# Nanobody variants against a NifX family protein

The target is a predicted Fe-Mo cluster-binding protein of the NifX family from Bacillota, possibly a single domain of it.

Target sequence: MKVAIAVDEGSVAQHFGKCQEYAIFDVLEGRIANLKYVANPGHKPGFLPPYLKGLNVDCIIAGGMGQKALTLFAENNITPILGVSGQVNQVIDDFVQGKIESGVSLCTHPDGQHDGCDGHC

Starting nanobody (VHH), numbered sequentially along the chain: EVQLVESGGGLVQPGGSLRLSCAASGYTFSTNDSGWYRQAPGKGREFVAAIYAGGITIYADSVKGRFTISRDNSKNTVYLQMNSLRAEDTAVYYCAALDRRRWKFGYWGQGTQVTVSS

This is the structural model for those sequences.
């Protein structure tokens, strides 16, 4: 399984597409392998989900994403793990230990009117 | 053991409606992500709709405004209401559920045929 974490300054980025880089690693039998950091190629409408699919990413960890991004990730068979915060190294350890709780959290504040938060934007 | 069982497919005229159901055993929809995919003859599987554990729904552009995904937690069942059906909607429809061990849709039903024809 290949995992991407959206990263800003060593922490999980609040928005999957407005991050400095992605931490990309493999998980095999509860162990991490091949951890590398890949610079964000730029945020354009619709670009990032197919880009991450091309890197063979199976799931993406971030603070949040918009509803259009959720649709594009679903179309590319990449599972979002949202509502995650904290230091990347701690999040990696928590992920392999099965401690990550998934809550789909749609963020509408920085970039748009309506990508699916519960309406208080 | 996880089992997903689809029902509600059939033959319908263009403009008609069908409601698909997916009942689960050994799996709880209310705390997990689930969705519908379809495969037309000679094509790859394509995304149709998903409902996340928190209740947020997403749709492929080709079905927005015509299809509605919903979940009945008391019956542990996910539905796809399909309205204004078109010939292009003809496919086998698959219920899919998140496998949290692998963080991907890893549980699939057998599929139910939907045919839209005059």
């Amino acid at each position: 399984m290949k995992v991407a974490i959206a990263v800003d300054e060593g922490s999980v980025a609040q928005h999957f597409g407005k991050c400095q880089e992605y931490a990309i690693f493999d998980v095999l039998e509860g162990r991490i392998a091949n951890l590398k950091y890949v610079a964000n190629p730029g945020h354009k409408p619709g670009f990032l989900p197919p880009y991450l699919k091309g890197l063979n990413v199976d799931c993406i960890i971030a603070g949040g994403m918009g509803q259009k991004a959720l649709t594009l990730f679903a179309e590319n068979n990449i599972t979002p793990i949202l509502g995650v915060s904290g230091q990347v190294n701690q999040v990696i350890d928590d992920f392999v230990q099965g401690k990550i709780e998934s809550g789909v959290s749609l963020c509408t504040h920085p970039d748009g009117q309506h990508d699916g938060c519960d309406g208080h934007c | 053991e996880v089992q997903l069982v689809e029902s509600g497919g059939g033959l319908v005229q263009p403009g008609g409606s069908l409601r698909l159901s997916c009942a689960a055993s050994g799996y709880t929809f209310s705390t997990n992500d689930s969705g519908w995919y379809r495969q037309a003859p000679g094509k790859g599987r394509e995304f149709v709709a998903a409902i996340y554990a928190g209740g947020i729904t997403i749709y492929a552009d080709s079905v927005k405004g015509r299809f509605t995904i919903s979940r009945d937690n008391s019956k542990n069942t996910v539905y796809l209401q399909m309205n204004s059906l078109r010939a292009e909607d003809t496919a086998v429809y698959y219920c899919a559920a998140l496998d949290r061990r692998r963080w991907k849709f890893g549980y699939w039903g057998q599929g139910t045929q939907v045919t839209v024809s005059s």

All structures and binding effects here are computed rather than measured.

## 1. L98I and F105L

Introduced into the starting design, L to I at position 98 and F to L at position 105 produce a large predicted loss in binding. In the binder's CDR3, L98 only grazes target T79 and F105 has no lasting contact. The variant cannot be placed reliably on the target, which such sparse contacts don't explain. Both swaps are dropped.

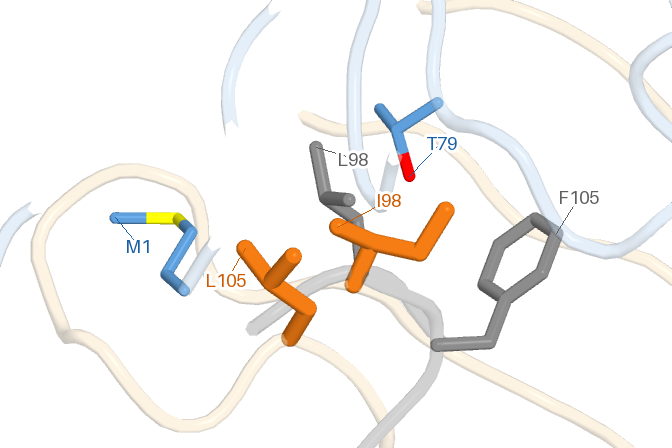
L98I and F105L laid onto the earlier pose, with old side chains gray, new ones orange, and target residues M1 and T79 blue. Throughout, dashed lines are the polar contacts of just the one model drawn; the text counts only contacts that most of the models share.

## 2. D33R and T57K

Applied to this binder, D to R at position 33 and T to K at position 57 are predicted to be beneficial. In CDR1, D33 has no steady partner, whereas the longer R33 hydrogen bonds to target S102 and the backbone of target P80. In CDR2, K57 keeps the backbone hydrogen bond that T57 makes to target Q67, while binder W103 loses contact with target C59. Arginine's reach is a plausible source of the gain, though neither swap is tested alone. Both carry forward.

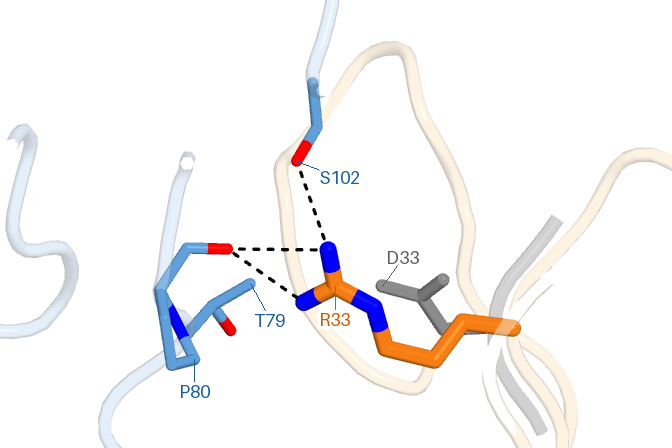
D33R with target T79, P80 and S102.

## 3. R33V and I56W

Adding R to V at position 33 and I to W at position 56 should make binding much weaker. No dependable binding arrangement emerges. Valine cannot supply R33's side-chain hydrogen bonds, and tryptophan adds considerable bulk where CDR2's I56 rests against target Q67. Either could be responsible, and neither is kept.

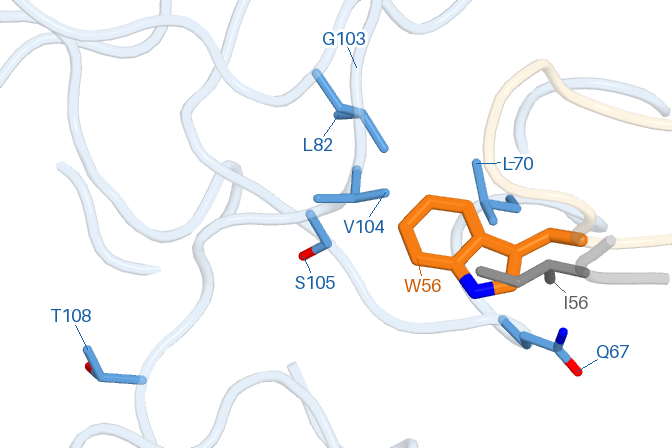
I56W with target residues including Q67, L70 and L82.

## 4. I58G, L98I and K104E

What I to G at position 58, L to I at position 98 and K to E at position 104 do to predicted binding is reduce it sharply. The binder's placement becomes uncertain. Its I58, in CDR2, lies against helical Q67, L70 and T71 of the target, and glycine removes that side chain entirely. This is the most visible cost, since binder L98 and K104 only skim target T79, but the charge reversal could also matter. The best design so far stands.

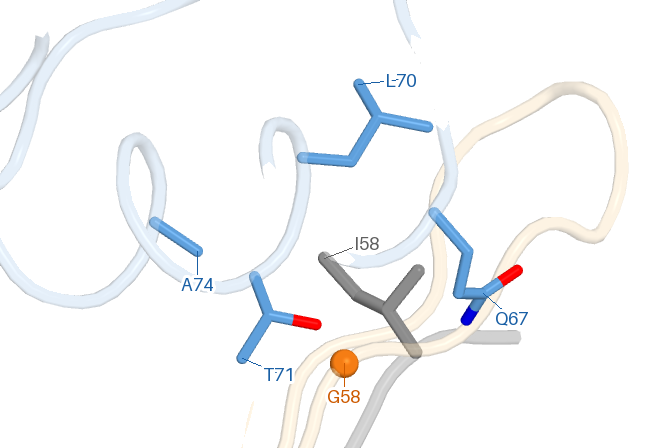
I58G with target Q67, L70, T71 and A74.

## 5. Y52K and I56H

Under Y to K at position 52 and I to H at position 56, interaction with the target is expected to be strongly disfavoured. The modelled complex is too uncertain to give new contacts. Beforehand, CDR2's Y52 covers target L70 and its I56 meets target Q67. A charged lysine probably suits the leucine surface poorly, though histidine may share the blame. Neither swap stays.

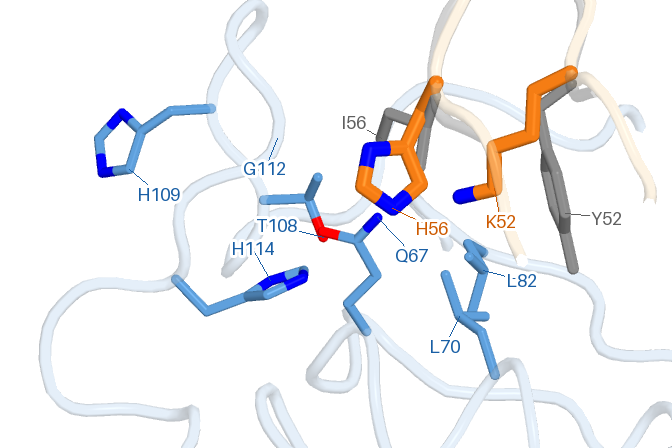
Y52K and I56H laid onto the earlier pose, with target residues including Q67, L70 and L82.

## 6. R33Y

Predicted affinity following R to Y at position 33 turns out higher. Tyrosine retains the hydrogen bonds to target S102 and the P80 backbone, and also lays its ring against target T79 and S102. Combining polar bonding with close packing likely explains the gain.

Nearby, binder Y52 gains contact with target P80, binder A53 meets target S102, and binder D61 forms a salt bridge with target K68. Packing of binder I56 against target Q67 and binder W103 against target T79 falls away. Y33 joins the best design so far.

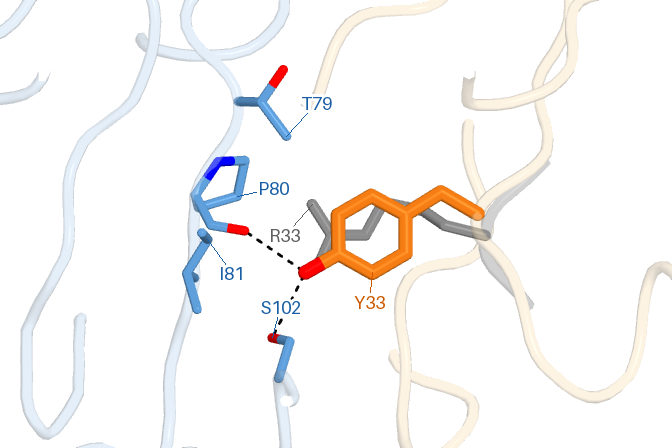
R33Y with target T79, P80, I81 and S102.

## 7. Y52F and Y59E

Introduced into the best design so far, Y to F at position 52 and Y to E at position 59 produce a predicted loss in binding. F52 still covers target L70 and P80, and E59, like the CDR2 tyrosine it replaces, only brushes target T71. Binder A53 loses target S102 and binder D61 loses its salt bridge, but the contacts don't reveal which swap is costly. Both are discarded.

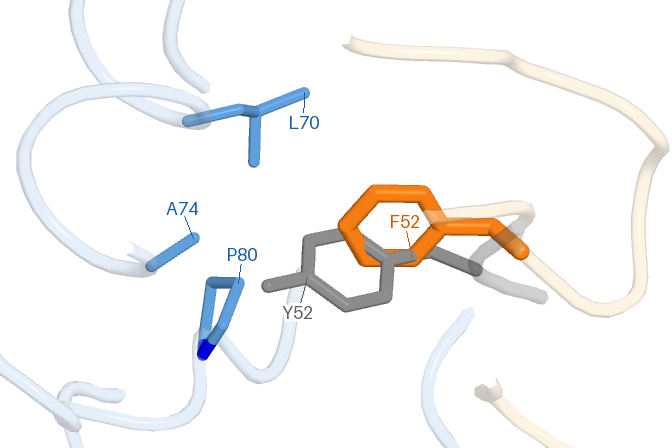
Y52F with target L70, A74 and P80.

## 8. I58V

Applied to this binder, I to V at position 58 is predicted to be about neutral. I58 sits against target L70, and valine reaches both L70 and T71, so a slightly smaller branched hydrophobe seems adequate. Binder D61 trades its salt bridge to target K68 for a backbone hydrogen bond to the like-charged target E75, and binder K104 approaches another like charge, target K53. With no net benefit, I58 stays.

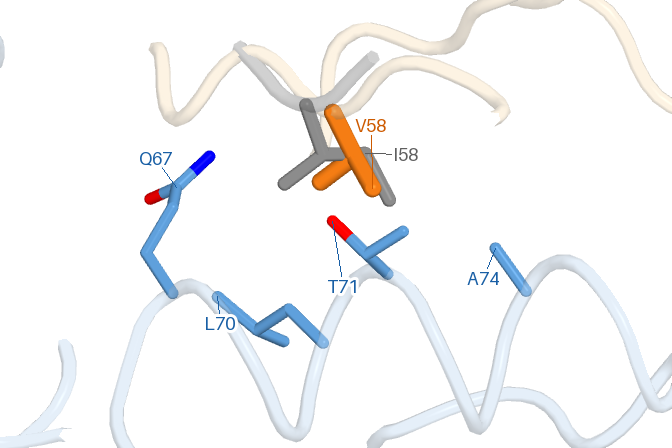
I58V with target Q67, L70, T71 and A74.

## 9. Y33F, Y52F and A53V

Adding Y to F at position 33, Y to F at position 52 and A to V at position 53 should make binding far weaker. F33 nestles against target T79, P80 and S102 but, lacking a hydroxyl, loses the hydrogen bonds. F52 keeps Y52's partners, while V53 in CDR2 only skims target S102, G103 and V104, where alanine sat snugly against S102.

Binder I56, I58 and W103 gain some packing, but the salt bridges from binder D61 and R100 to target K68 and E101 disappear. Extra packing may not compensate for lost polar bonds, although no single swap can be blamed. None is kept.

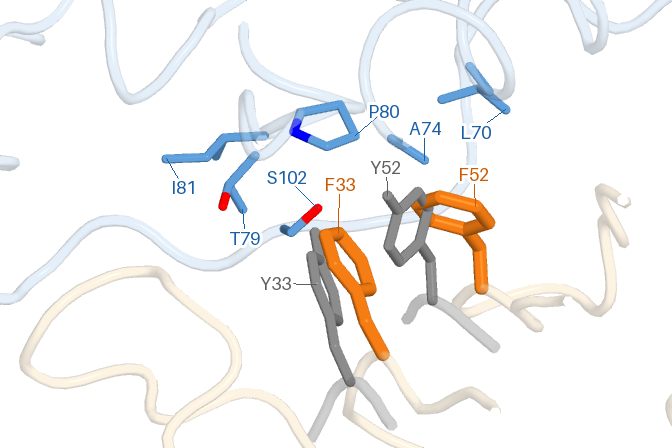
Y33F and Y52F with target residues including L70, T79, P80 and S102.

## 10. A53G

What A to G at position 53 does to predicted binding is essentially nothing. Alanine's contact with target S102 fades to a light touch on S102 and G103. Binder framework residue F47 loses target E75, and the D61 salt bridge goes too. Neither the methyl group nor that bridge appears essential. A53 is retained.

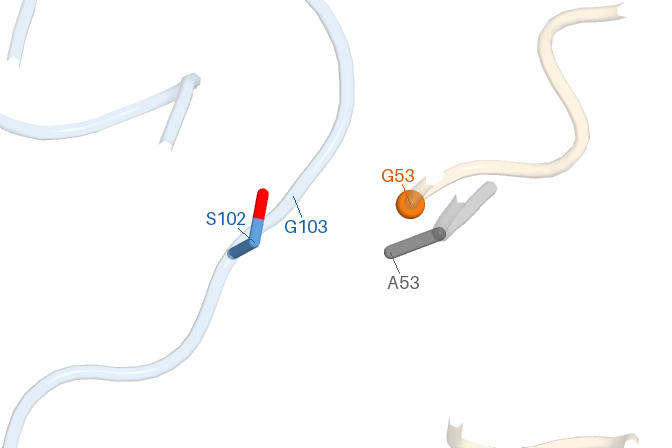
A53G with target S102 and G103.

## 11. Y52S, K57Q and W103I

Under Y to S at position 52, K to Q at position 57 and W to I at position 103, modelled interaction with the target is heavily disfavoured. No trustworthy placement is found. Binder W103, in CDR3, spans target C59, I81, F95 and S102, with a backbone hydrogen bond to target T79. Isoleucine probably cannot fill that space, and serine removes the ring covering target L70 and P80. Position 57 bonds through its backbone, making it a less obvious suspect. All three swaps are dropped.

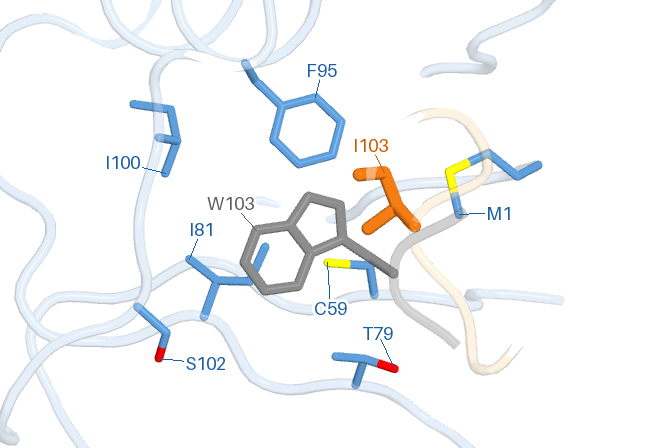
W103I with target residues including C59, T79, I81, F95 and S102.

## 12. Y33P and I56S

Predicted affinity following Y to P at position 33 and I to S at position 56 turns out much lower. The binder has no well-defined position on the target. Proline gives up Y33's ring and hydrogen bonds and may distort CDR1. Binder I56 only grazes target Q67, L70 and S105, so position 33 is the likelier cause. Neither swap carries forward.

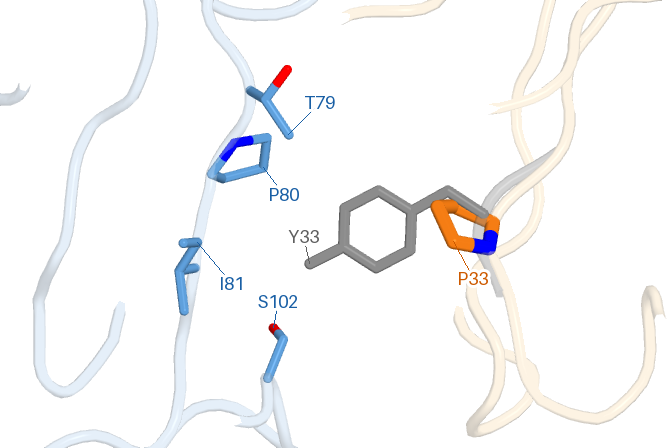
Y33P laid onto the earlier pose, with target T79, P80, I81 and S102.

## 13. Y33L, I56Y and Y59M

Introduced into the best design so far, Y to L at position 33, I to Y at position 56 and Y to M at position 59 produce a steep predicted loss in binding. The resulting complex is unreliable. Leucine's side chain cannot hydrogen bond to target P80 or S102, which may matter more than the light contacts of binder I56 and Y59, though added bulk at 56 could contribute. The variant is set aside.

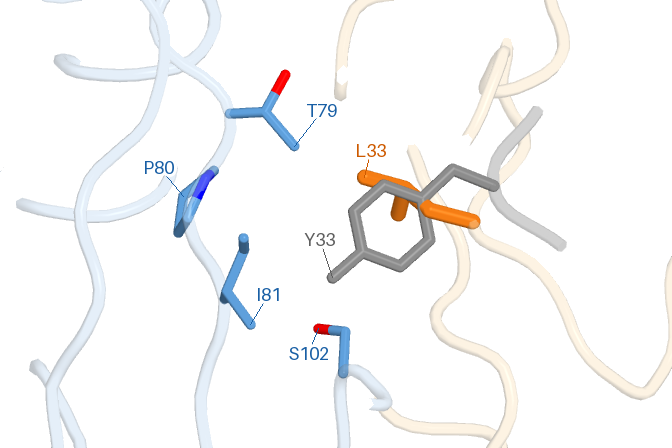
Y33L with target T79, P80, I81 and S102.

## 14. I58W, R102E and K104N

Applied to this binder, I to W at position 58, R to E at position 102 and K to N at position 104 are predicted to be highly detrimental. How the variant would sit is unresolved. Tryptophan may be too large for I58's place against target L70, and asparagine cannot keep binder K104's salt bridge with target D58. Binder R102 only brushes target M1, but its swap further reduces CDR3's positive charge. None is adopted.

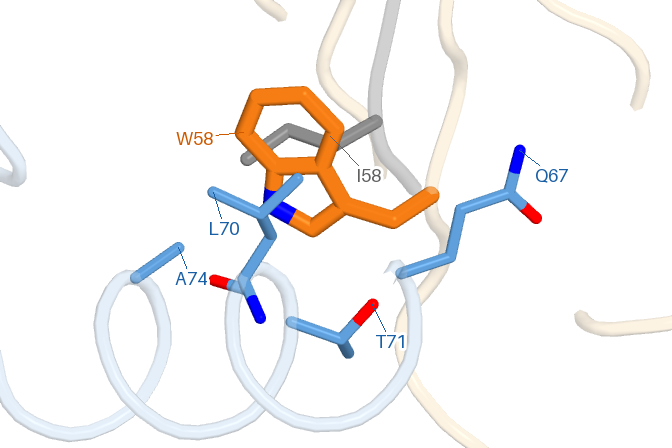
I58W with target Q67, L70, T71 and A74.

## 15. Y33F, Y52A and R101N

Adding Y to F at position 33, Y to A at position 52 and R to N at position 101 should weaken binding greatly. No credible docking arrangement results. The binder loses both the hydroxyl that bonds to target P80 and S102 and the ring covering target L70 and P80. These losses look more serious than changing binder R101, which scarcely meets target M1. The best design so far is unchanged.

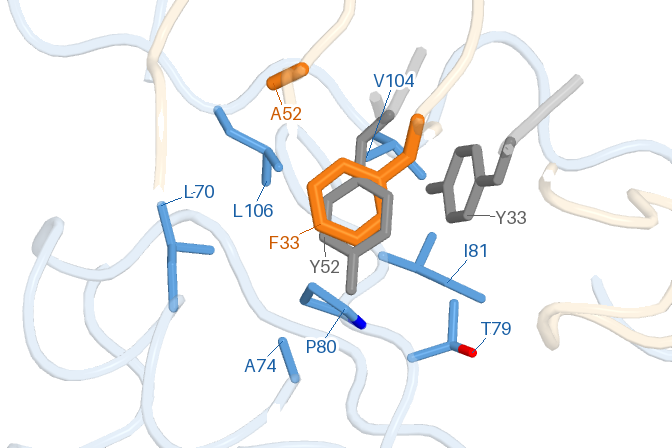
Y33F and Y52A with target residues including L70, T79, P80 and I81.

## 16. Y33R, Y52W and I56L

What Y to R at position 33, Y to W at position 52 and I to L at position 56 do to predicted binding is improve it. R33 gives up tyrosine's packing but preserves the hydrogen bonds to target P80 and S102. W52 covers target L70 and P80 and extends to L82, while L56 remains peripheral. Binder A53's contact and the D61 salt bridge are lost.

Since tyrosine outperforms arginine in variant 6, the broader hydrophobic coverage of W52 is a reasonable explanation, though it is not tested alone. All three swaps carry forward.

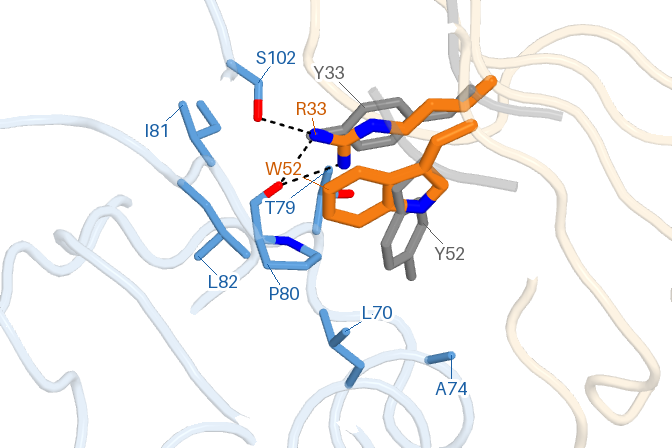
Y33R and Y52W with target residues including L70, P80, L82 and S102.

## 17. K57L

Under K to L at position 57, interaction with the target is expected to be largely unaffected. K57 now only grazes target Q67, while L57 makes a backbone hydrogen bond to it. Threonine and lysine also make that bond in earlier designs, suggesting that the side chain matters little. K57 stays.

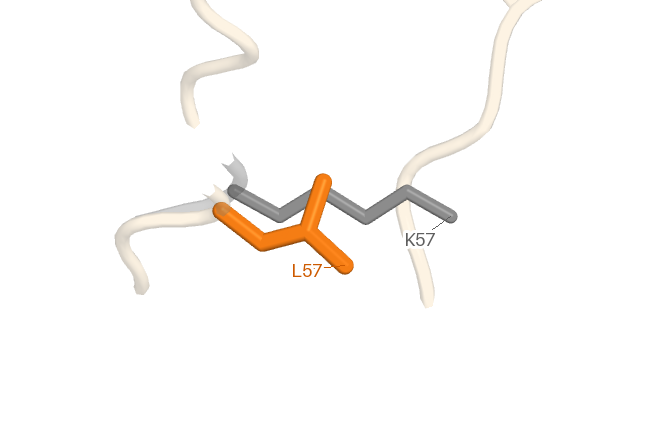
K57L, with no target residue close enough to be drawn.

## 18. S34T and L98F

Predicted affinity following S to T at position 34 and L to F at position 98 turns out far lower. Neither residue at CDR1 position 34 holds a target contact. F98 presses more closely against target T79 than leucine does, and binder W103 gains target M1 and C59. These added contacts don't explain the loss, and strain within the binder is only a guess. Both swaps are dropped.

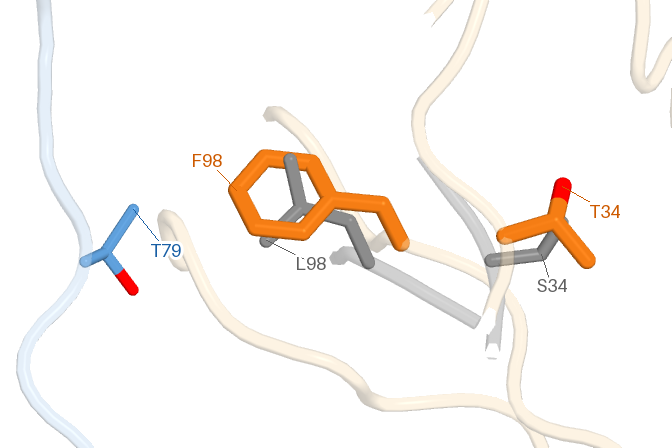
L98F and S34T with target T79.

## 19. R100Y

Introduced into the best design so far, R to Y at position 100 produces a predicted loss in binding. Binder R100, in CDR3, forms a salt bridge with target E101, whereas tyrosine finds no steady partner. Because this swap comes alone, the lost charge pairing is a good candidate for the cause. R100 stays.

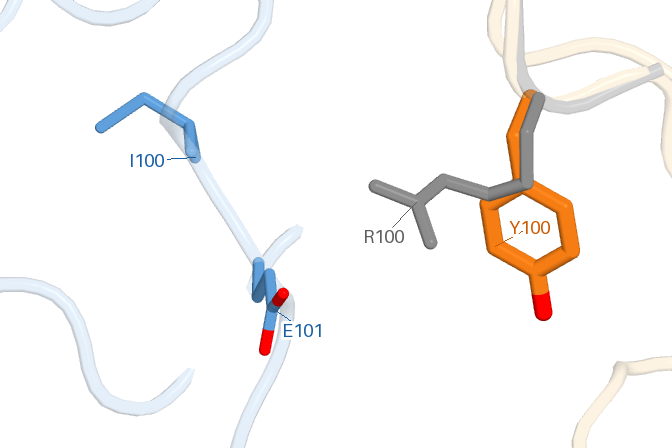
R100Y with target I100 and E101.

## What this target wants

The best design overall is variant 16, carrying D33R, Y52W, I56L and T57K relative to the start. It is predicted to bind far better than the starting nanobody, with a confidently modelled interface.

Final sequence: EVQLVESGGGLVQPGGSLRLSCAASGYTFSTNRSGWYRQAPGKGREFVAAIWAGGLKIYADSVKGRFTISRDNSKNTVYLQMNSLRAEDTAVYYCAALDRRRWKFGYWGQGTQVTVSS

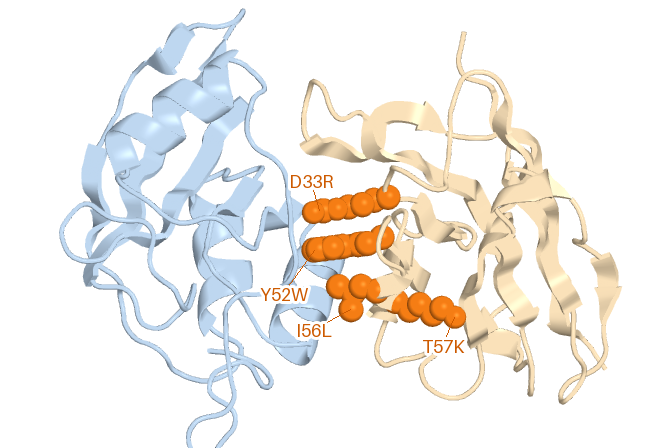
The final complex, with the target pale blue, the binder pale orange, and side chains that differ from the start as orange spheres.

The predictions favor a long hydrogen-bonding side chain, arginine or tyrosine, at binder position 33, reaching target S102 and the P80 backbone. They favor a large aromatic at 52 over target L70, P80 and L82, and a medium branched hydrophobe at 58 against target L70 and T71. Binder F47 covers target A74 and E75 on the same helix, and binder Y59 adds a backbone hydrogen bond to target T71.

In CDR3, the predictions support keeping R100 paired with target E101, and W103 against target T79, I81, F95 and S102. Binder positions 53 and 57 tolerate the single swaps tried there.

The swaps to avoid are nonpolar residues at 33, small or charged residues at 52, glycine or tryptophan at 58, and replacements for L98 or W103. All appear in variants with much weaker predicted binding, but always alongside other swaps, so their individual costs remain uncertain.